# Reading a Predicted Antibody Interface on Ribosomal Protein bS6

## How the starting design sits

The target is bS6, a protein of the small ribosomal subunit, here from the Microgenomates group. The binder is an antibody Fv, one heavy and one light variable domain. No structure or outcome here is measured: a structure prediction model supplies the poses, and its scoring of the interface decides whether each change counts as better or worse.

Target sequence: MKLVKNSSQRDYEVTYLLTGDLLDAEVAKIRKEITDLVTKLKGKVVEEQDWERKLLAYKIRHLGKAHQEAIFTHLIVQLAPEKVRKLNKELDLHRQIMRHLIVQKEAGEAVEKKESETKKNIKKEESKK

Starting binder, heavy then light: VH: EVKLVESEGGLVQPGSSMKFSCTASGFTFSNYSMAWVRQVPGKGLEWVANIIPDGIIIDYLDSLKSRFIISRDNAKNILYLQMSSLKSEDTATYYCARQFWFRAMDYWGQGTTLTVSS VL: DIVMTQSQKFMSTSVGDRVSVTCKASQNIKSLLAWYQQKPGQSPKALIYSASKRFSGVPDRFTGSGSGTDFTLTINNVQSEDLAYFCQQSKRFPLTFGGGTKLEIK

Modelled complex:
């Protein structure tokens, strides 16, 4: 059987932040879970940059806990546009992912994103004041 | 059309402070990482700093991080670079740039020139 | 830091020629390389990302190739302006640029 190039797939940039209290082995496991999810959706991981522990410019709250550090991961995937919503949903539901952003750069706009509930509440309170 | 316009440059003395702004239009500014890159006359390009969309992750060239502050105002679509304790080696043309995936910079401003001279 | 080396600072060529601009990384950067064009007195203009992918609006006479440490920008049908070309890696911070290659066109 000959594999046919899927011309309907597009390139997406996926950025996600994990809670900073994870051990290195836990980070590796989650990164594999996410790349396996892309494959399960019939996509391809084109490139994955090394993760980095970073001090956040401000604290954010996630699932009732304040975080000053995060683990930043950046990857490029080829994925059918109709599968992007399912990827987004799975990332939204991941308890260790505080933020993510999926962007199709040809259009120059975000297609899907997740923000911390705490960050949303802080921005809301600031605009009210 | 993506447009990035840096504020006016200047001539300052060593030890001075200066703040550049970059006004963005033609795209959803709050969805993009942004960067400052400088070009020293007769030399190449040097990345200065970048900031992700919501400002929570910032990276600097290590030699500059004690003196330079990048920030953004997503409500006004403005990127900033605050520079303090300026030295003659900070003399350069400074470019505002939008970051694409792979941290490539797909759109650049026209540049603004800082001259630090005694 | 990852050092990006463009060993040829100047290249003489003629309109219509095919030229290759090279860029070498001091360590493996996979495909995380971009190419920029800069005309005298102007800001850089993006050509290539991901080593080989053209930005929107870039003519197909510009072709990027390579991976790992050795990269090439091939320019077919060279046009009549003095132009400089810079590579940039994005594998690790600090982001770093090559020193540039200037075409002198006759």

Residues are numbered sequentially along each chain, not by an antibody scheme.

In the starting pose, heavy CDR3 lies across the target's strands. Heavy Trp101 spans target Asp11, Tyr12, Glu13, Ile76 and Lys105, while heavy Phe102 sits against Glu47 and Ile76. In heavy CDR2, Ile56 nestles among target Leu56, Tyr58 and Ile60, Asp54 forms a salt bridge with Arg99, and Asp59 forms one with Lys54. Heavy CDR1 reaches the target's loop around Lys105 and Gly108. The light chain adds a smaller contribution, chiefly Lys91 paired with target Asp50.

## Heavy CDR2 and the first light-chain loop

Should heavy Asp59 to Ser, heavy Phe100 to Asn and light Leu32 to Glu go into the affinity-maturation round together? No; the trio is predicted to undermine binding severely. Asp59 had its salt bridge with target Lys54, Phe100 rested on Lys105, and light Leu32, in CDR1, had no steady contact. With all three changed, the model can't settle on a placement, so there are no new contacts to read. Serine carries no charge to pair with Lys54, which may be part of the problem, but the round can't separate the three. The starting design stays the best design so far.

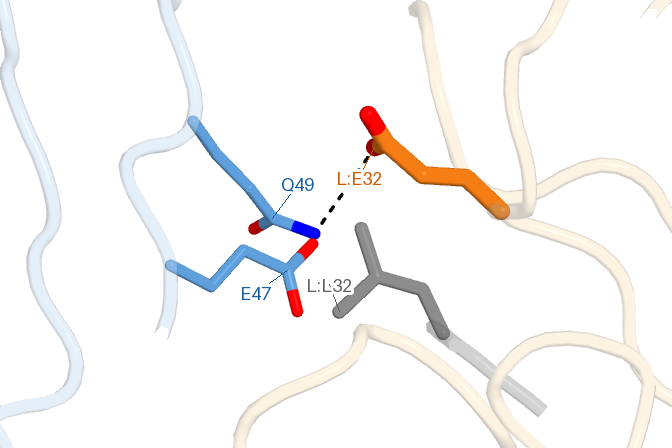
Light Leu32 to Glu, with the old side chain in gray, the new one in orange and target residues Glu47 and Gln49 in blue. These views use one predicted model apiece and draw its polar contacts as dashes; the description keeps to bonds found in a majority of the models.

Would heavy Tyr32 to Gly, Asp54 to Gly and Asp59 to Glu be a step backward for this binder? Yes, predicted binding worsens. Gly32 loses Tyr32's contacts with target Lys105 and Gly108. Gly54 keeps the backbone hydrogen bond to Tyr58 but gives up the salt bridge with Arg99 and the contact with Lys119. Glu59 still pairs with Lys54. The pose also shifts, costing light Lys91 its bridge to Asp50. Glycine has no side chain to replace what was lost, a likely factor, though the mutations came together. None is kept.

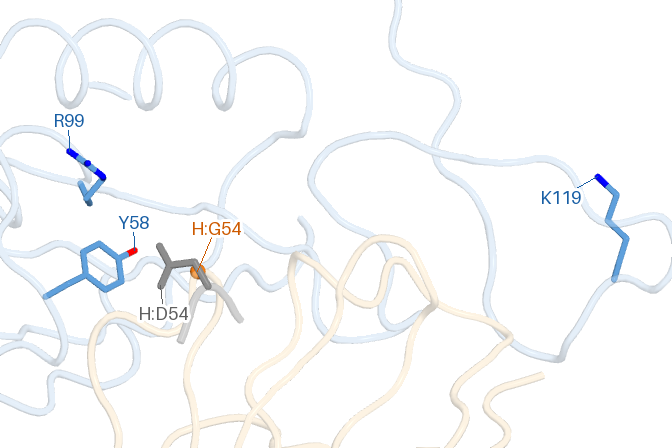
Heavy Asp54 to Gly, shown with target residues Tyr58, Arg99 and Lys119.

Is complex formation with the target favoured or disfavoured by light Leu32 to Phe? Neither; the prediction is about level. Where leucine had no steady partner, phenylalanine touches target Glu47 and Gln49. The pose moves, and nearby light Phe93 picks up Trp51, while light Lys91 swaps its salt bridge with Asp50 for a backbone hydrogen bond to Gln49. The new contacts and the lost charge pair may roughly cancel. Leu32 stays.

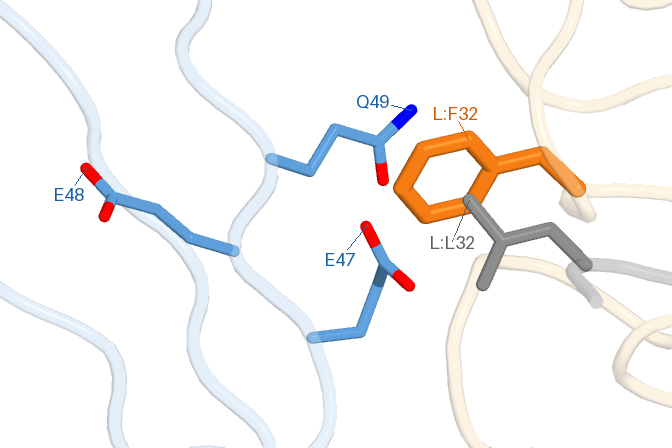
Light Leu32 to Phe, shown with target residues Glu47, Glu48 and Gln49.

## The middle of heavy CDR3

Would heavy Gln99 to Thr, Trp101 to Tyr and Phe102 to Leu hurt how this binder sticks to the target? No, the set is predicted to help. Thr99 loses only a glancing touch on target Lys105. Tyr101 keeps Ile76 but drops the rest of tryptophan's broad footprint. Leu102, meanwhile, still meets Glu47 and Ile76, adds Gln49 and His74, and gains a backbone hydrogen bond to Glu13. Smaller side chains may let the loop settle more closely here, though the round can't say which mutation matters most. All three carry forward in the new best design so far.

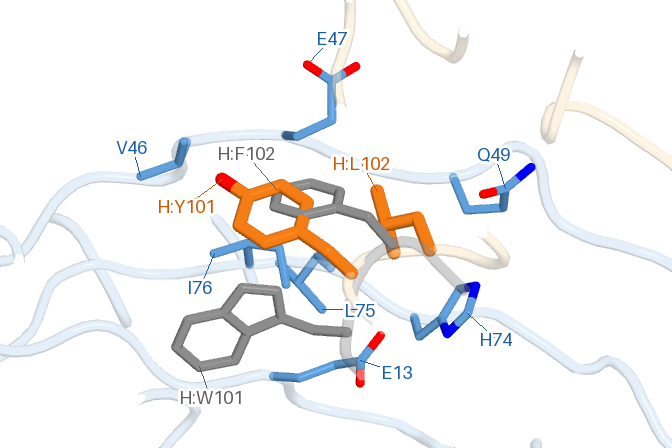
Heavy Phe102 to Leu and Trp101 to Tyr, shown with target residues Glu13, Val46, Glu47, Gln49, His74, Leu75 and Ile76.

Should heavy Tyr32 to Leu, heavy Leu102 to Met and light Leu32 to Val go into the next round? No; together they are predicted to weaken binding badly. Heavy Leu32 trades a light touch on target Lys105 for contact with Gly108. Met102 reaches only Phe72, losing the whole set of contacts Leu102 had. Light Val32 merely grazes Glu47, which leucine had met firmly in this pose. The pose shifts, and heavy Arg103 loses its salt bridge with Glu52. Methionine's longer, more flexible chain may suit the site less well, but the blame is shared. The best design is unchanged.

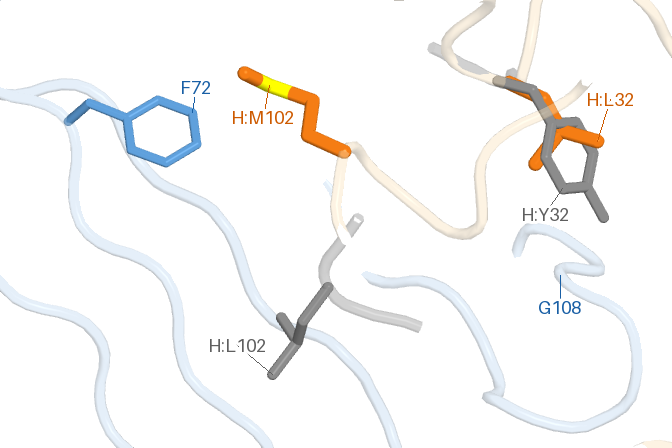
Heavy Leu102 to Met and Tyr32 to Leu, with the old binder laid onto the new pose and target residues Phe72 and Gly108 drawn.

Would light Arg92 to Asn be a step backward for this binder? More like standing still, by the model's reckoning. Arg92, in light CDR3, forms a salt bridge with target Asp50; asparagine has no charge to replace it and finds no steady contact. With this the only mutation, the charge pair seems to add little to the prediction. Arg92 is retained.

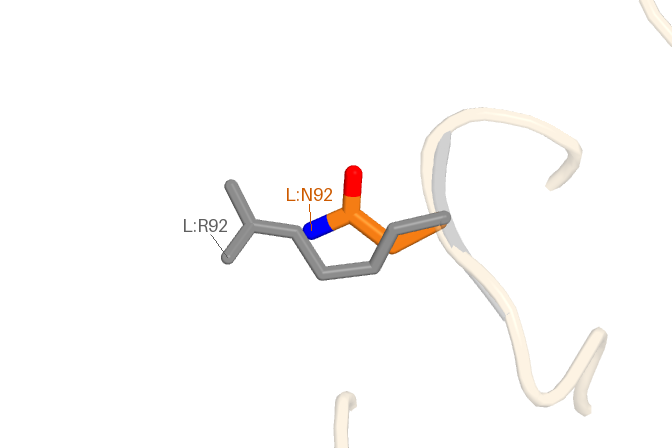
Light Arg92 to Asn, with the old binder laid onto the new pose; no target residue is close enough to be drawn.

Is complex formation with the target favoured or disfavoured by heavy Asn31 to Asp, Tyr101 to Arg and Leu102 to Phe? Strongly disfavoured, according to the prediction. Arg101 does gain a salt bridge with target Asp11 and a backbone hydrogen bond to Glu13, and it still touches Ile76. But Phe102 keeps only His74 of Leu102's contacts, and Asp31 just skims the surface where Asn31 rested on Val103. The bulkier Phe102 may fit less well, and the new charge pair evidently doesn't make up the difference. All three are dropped.

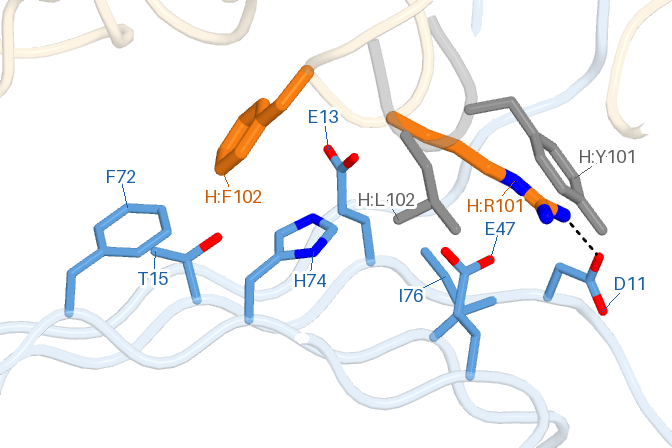
Heavy Leu102 to Phe and Tyr101 to Arg, with the old binder laid onto the new pose and target residues Asp11, Glu13, Thr15, Glu47, Phe72, His74 and Ile76 drawn.

Would heavy Leu102 to Ile, on its own, hurt how this binder sticks to the target? Yes, it's predicted to hurt. Isoleucine holds on to target His74 but loses Glu47, Gln49, Ile76 and the backbone hydrogen bond to Glu13. The two side chains are equally greasy and equal in size, so their different branching is the likely reason. Leu102 stays.

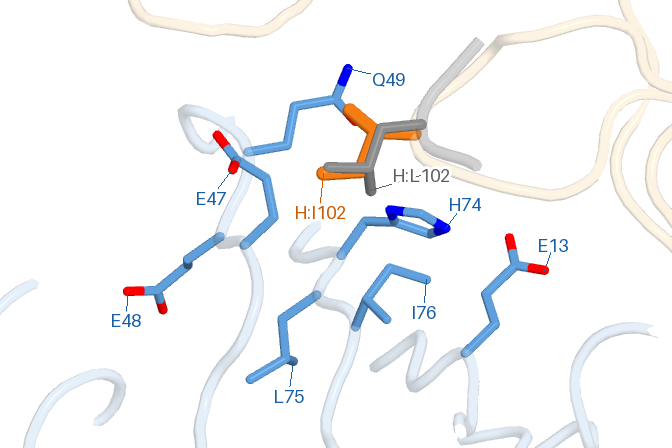
Heavy Leu102 to Ile, shown with target residues Glu13, Glu47, Glu48, Gln49, His74, Leu75 and Ile76.

## Heavy CDR3 and the loops beside it

Should heavy Arg103 to Trp and light Leu32 to Ile go into the affinity-maturation round? Yes; the pair is predicted to boost binding. Arg103 had a salt bridge with target Glu52 and lay against Gln49. Trp103 gives up the bridge, hydrogen-bonds to Gln49 and His74, and rests on His74. Light Ile32 keeps leucine's contact with Glu47. Around them, light Lys91 gains a backbone-to-backbone hydrogen bond with Asp50, while heavy Asn31 loses Val103. Tryptophan's broad aromatic surface plausibly suits His74, but the two mutations aren't separated. Both carry forward.

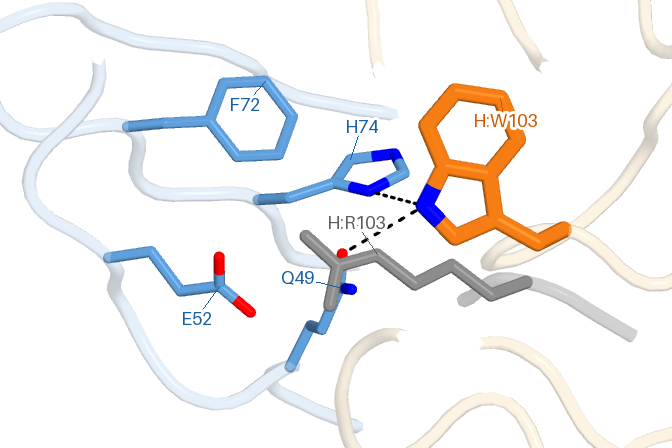
Heavy Arg103 to Trp, shown with target residues Gln49, Glu52, Phe72 and His74.

Would heavy Phe100 to Ile, heavy Asp106 to Tyr and light Ser56 to Asp be a step backward? Neither backward nor forward, the model suggests. Ile100 keeps target Lys105, loses Ala107 and gains Glu13, Val103 and Gln104. Tyr106 finds Lys105, where aspartate had nothing steady. Light Asp56 forms a salt bridge with Lys105 but sits near the like charge of Glu106. As the pose shifts, heavy Trp103 loses its hydrogen bond to Gln49. These gains and losses may offset each other. The best design so far stands.

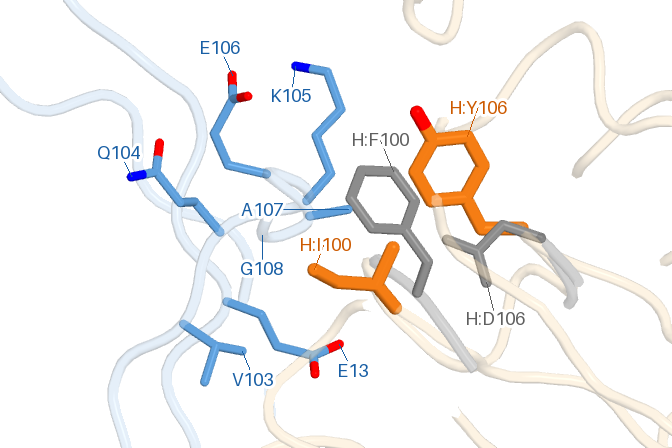
Heavy Phe100 to Ile and Asp106 to Tyr, shown with target residues Glu13, Val103, Gln104, Lys105, Glu106, Ala107 and Gly108.

Is complex formation favoured or disfavoured by heavy Asp54 to Gln with Phe100 to Val? Heavily disfavoured in the prediction. Gln54 retains the backbone hydrogen bond to target Tyr58 but not the salt bridge with Arg99. Val100 only brushes Glu13, where phenylalanine met Lys105 and Ala107. Tyr101 picks up new hydrogen bonds as the pose shifts, yet these don't rescue the score. Neutral glutamine can't pair with Arg99's charge, a probable contributor. Neither mutation is kept.

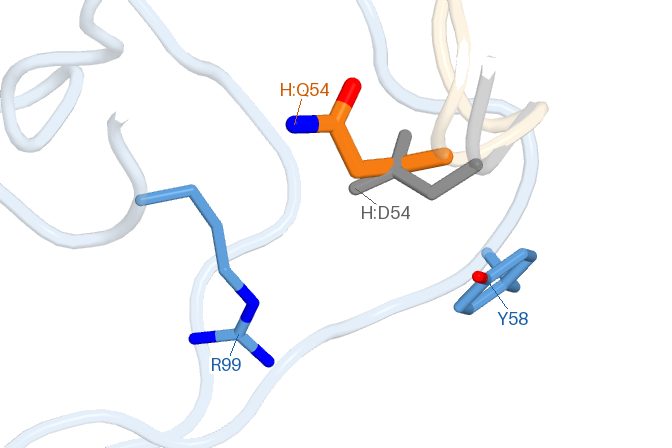
Heavy Asp54 to Gln, shown with target residues Tyr58 and Arg99.

Would heavy Tyr32 to Phe, Arg98 to Thr and Phe100 to Asn hurt how this binder sticks to the target? Yes, and the predicted harm is large. Tyr32 only grazed target Lys105 and Arg98 had no steady contact, but Phe100 lay against Lys105 and Ala107. The model finds no placement it trusts for the variant. Small, polar asparagine is a poor stand-in for phenylalanine's greasy surface, which may matter most, though the round doesn't prove it. The best design is unchanged.

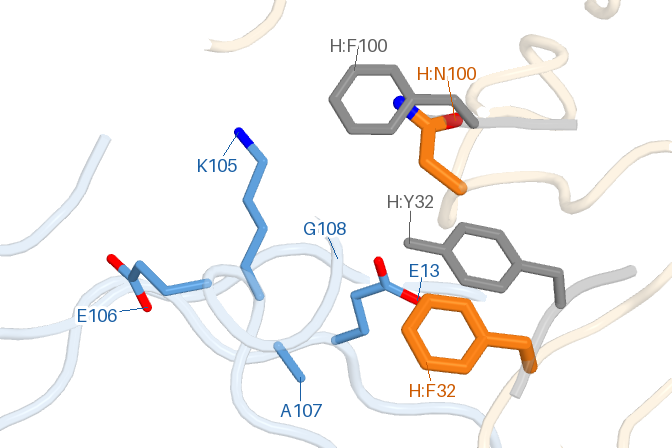
Heavy Phe100 to Asn and Tyr32 to Phe, shown with target residues Glu13, Lys105, Glu106, Ala107 and Gly108.

Should heavy Ile56 to Leu and Leu102 to Trp go into the next round? No; they are predicted to undermine binding badly. Leu56 keeps isoleucine's contacts and adds target Leu17. Trp102 loses His74 but gains Glu48 and Gln49. Several contacts grow, then, and they don't explain the drop. One clue is that heavy Asp54 loses its salt bridge with Arg99. Ile56 and Leu102 remain.

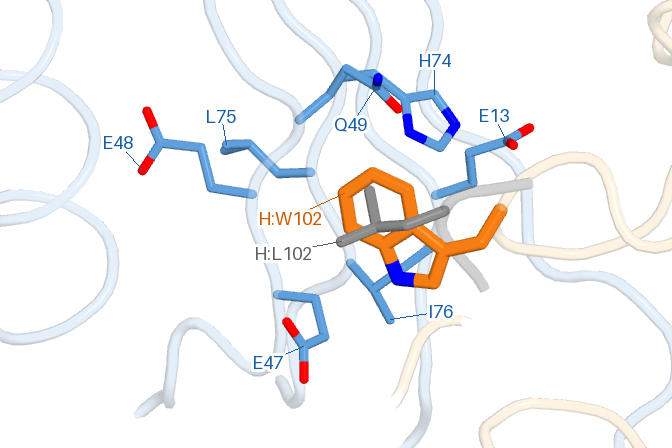
Heavy Leu102 to Trp, shown with target residues Glu13, Glu47, Glu48, Gln49, His74, Leu75 and Ile76.

## Heavy CDR1 and CDR2

Would heavy Tyr32 to Trp be a step backward for this binder? No, a step forward, by prediction. Tyr32 hardly met target Lys105; Trp32 rests firmly on it. Nearby, Thr99 gains a backbone hydrogen bond to Lys105, and Tyr101's side chain bonds to the backbone of Asp11. The only contact lost is Leu102's with Leu75. Tryptophan's larger aromatic face probably covers Lys105 better, and since this mutation came alone, the gain is its own. Trp32 joins the best design so far.

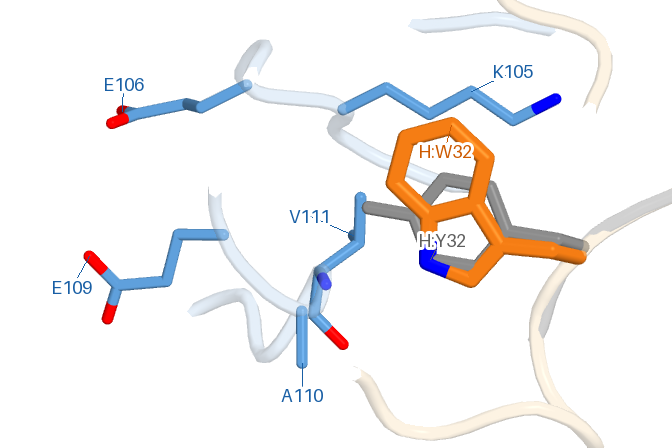
Heavy Tyr32 to Trp, with the old binder laid onto the new pose and target residues Lys105, Glu106, Glu109, Ala110 and Val111 drawn.

Is complex formation favoured or disfavoured by heavy Asp54 to Glu with Ile56 to Arg? Disfavoured, and by a wide predicted margin. Asp54 held its bridge to target Arg99, and Ile56 sat among Leu17, Leu56, Tyr58, Ile60 and Arg99. The model can't place the variant reliably. A positive charge at position 56 is out of keeping with greasy neighbours and nearby Arg99, which may explain much of the loss. Both mutations are rejected.

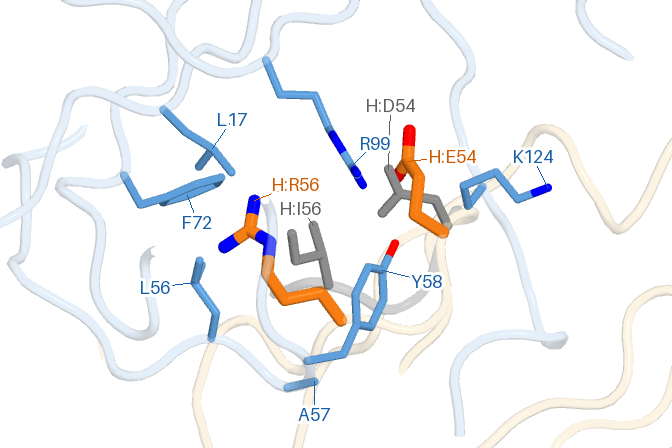
Heavy Ile56 to Arg and Asp54 to Glu, with the variant laid onto the earlier design's pose and target residues Leu17, Leu56, Ala57, Tyr58, Phe72, Arg99 and Lys124 drawn.

Would heavy Asp54 to Ala, light Phe55 to Lys and light Arg92 to Asn hurt how this binder sticks to the target? Yes, they're predicted to hurt a great deal. Ala54 keeps the backbone hydrogen bond to target Tyr58 but loses the salt bridge with Arg99. Light Lys55 drops a faint touch on Ala107, and light Asn92 loses its bridge to Asp50. The pose shifts, and heavy Ile56 parts from Arg99. Alanine's lack of charge is a reasonable suspect, but the three came together. None is adopted.

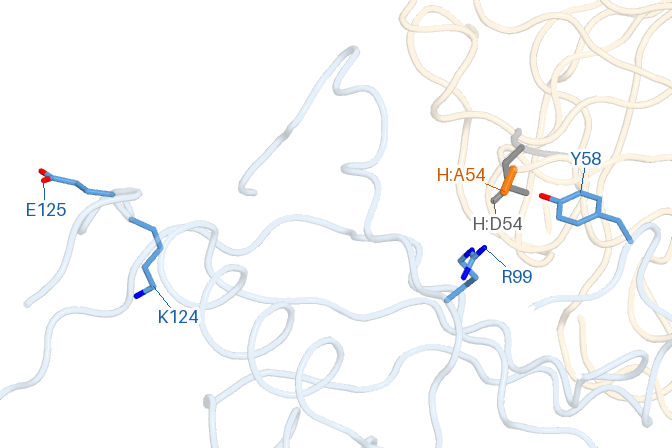
Heavy Asp54 to Ala, shown with target residues Tyr58, Arg99, Lys124 and Glu125.

## The finished complex

The overall best is therefore the design that took in Trp32. It differs from the start by heavy Tyr32 to Trp, Gln99 to Thr, Trp101 to Tyr, Phe102 to Leu and Arg103 to Trp, plus light Leu32 to Ile. Its binding is predicted to be far better than the starting design's, with a confidently modelled interface.

Final binder, heavy then light: VH: EVKLVESEGGLVQPGSSMKFSCTASGFTFSNWSMAWVRQVPGKGLEWVANIIPDGIIIDYLDSLKSRFIISRDNAKNILYLQMSSLKSEDTATYYCARTFYLWAMDYWGQGTTLTVSS VL: DIVMTQSQKFMSTSVGDRVSVTCKASQNIKSILAWYQQKPGQSPKALIYSASKRFSGVPDRFTGSGSGTDFTLTINNVQSEDLAYFCQQSKRFPLTFGGGTKLEIK

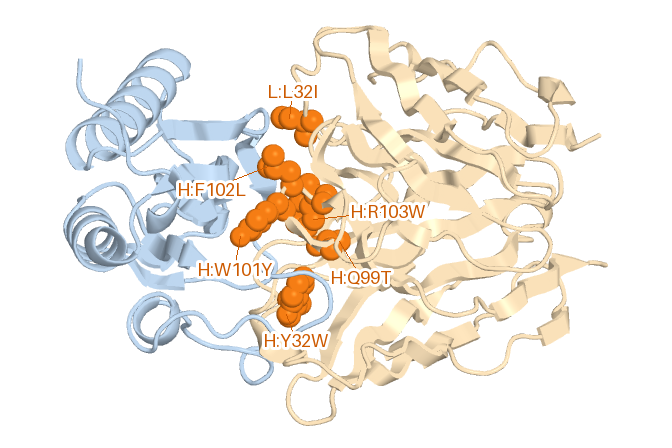
The whole final complex, with the target in pale blue, the binder in pale orange and the side chains that differ from the start as orange spheres.

## What this target wants from a binder

The predictions favor a heavy chain that does most of the work. At the centre, heavy position 102 wants leucine: isoleucine alone was worse, and methionine, phenylalanine and tryptophan all appeared in sets that fared far worse. Position 103 seems to suit tryptophan beside target His74, though it arrived with a light-chain mutation. At position 32, tryptophan over Lys105 has the clearest support, having been tested alone.

In heavy CDR2, keep Asp54 facing target Arg99. Glycine, glutamine, glutamate and alanine all came in losing sets, and the backbone hydrogen bond to Tyr58 survived in three of them, so the side chain is the likelier concern. Position 56 belongs among greasy residues and should probably stay uncharged and aliphatic. An acid at position 59 can pair with Lys54. Position 100 seems to want a sizeable greasy side chain: isoleucine was tolerated in company, while asparagine and valine appeared only in sets that did far worse.

The light chain looks more forgiving. Position 32 accepts phenylalanine with little predicted change, and isoleucine is part of the final design. Losing Arg92 alone cost nothing noticeable, despite its salt bridge.

Above all, avoid trading away a well-fitted greasy contact or the Asp54 charge pair for new contacts elsewhere. In these predictions, a longer list of contacts doesn't guarantee a better binder.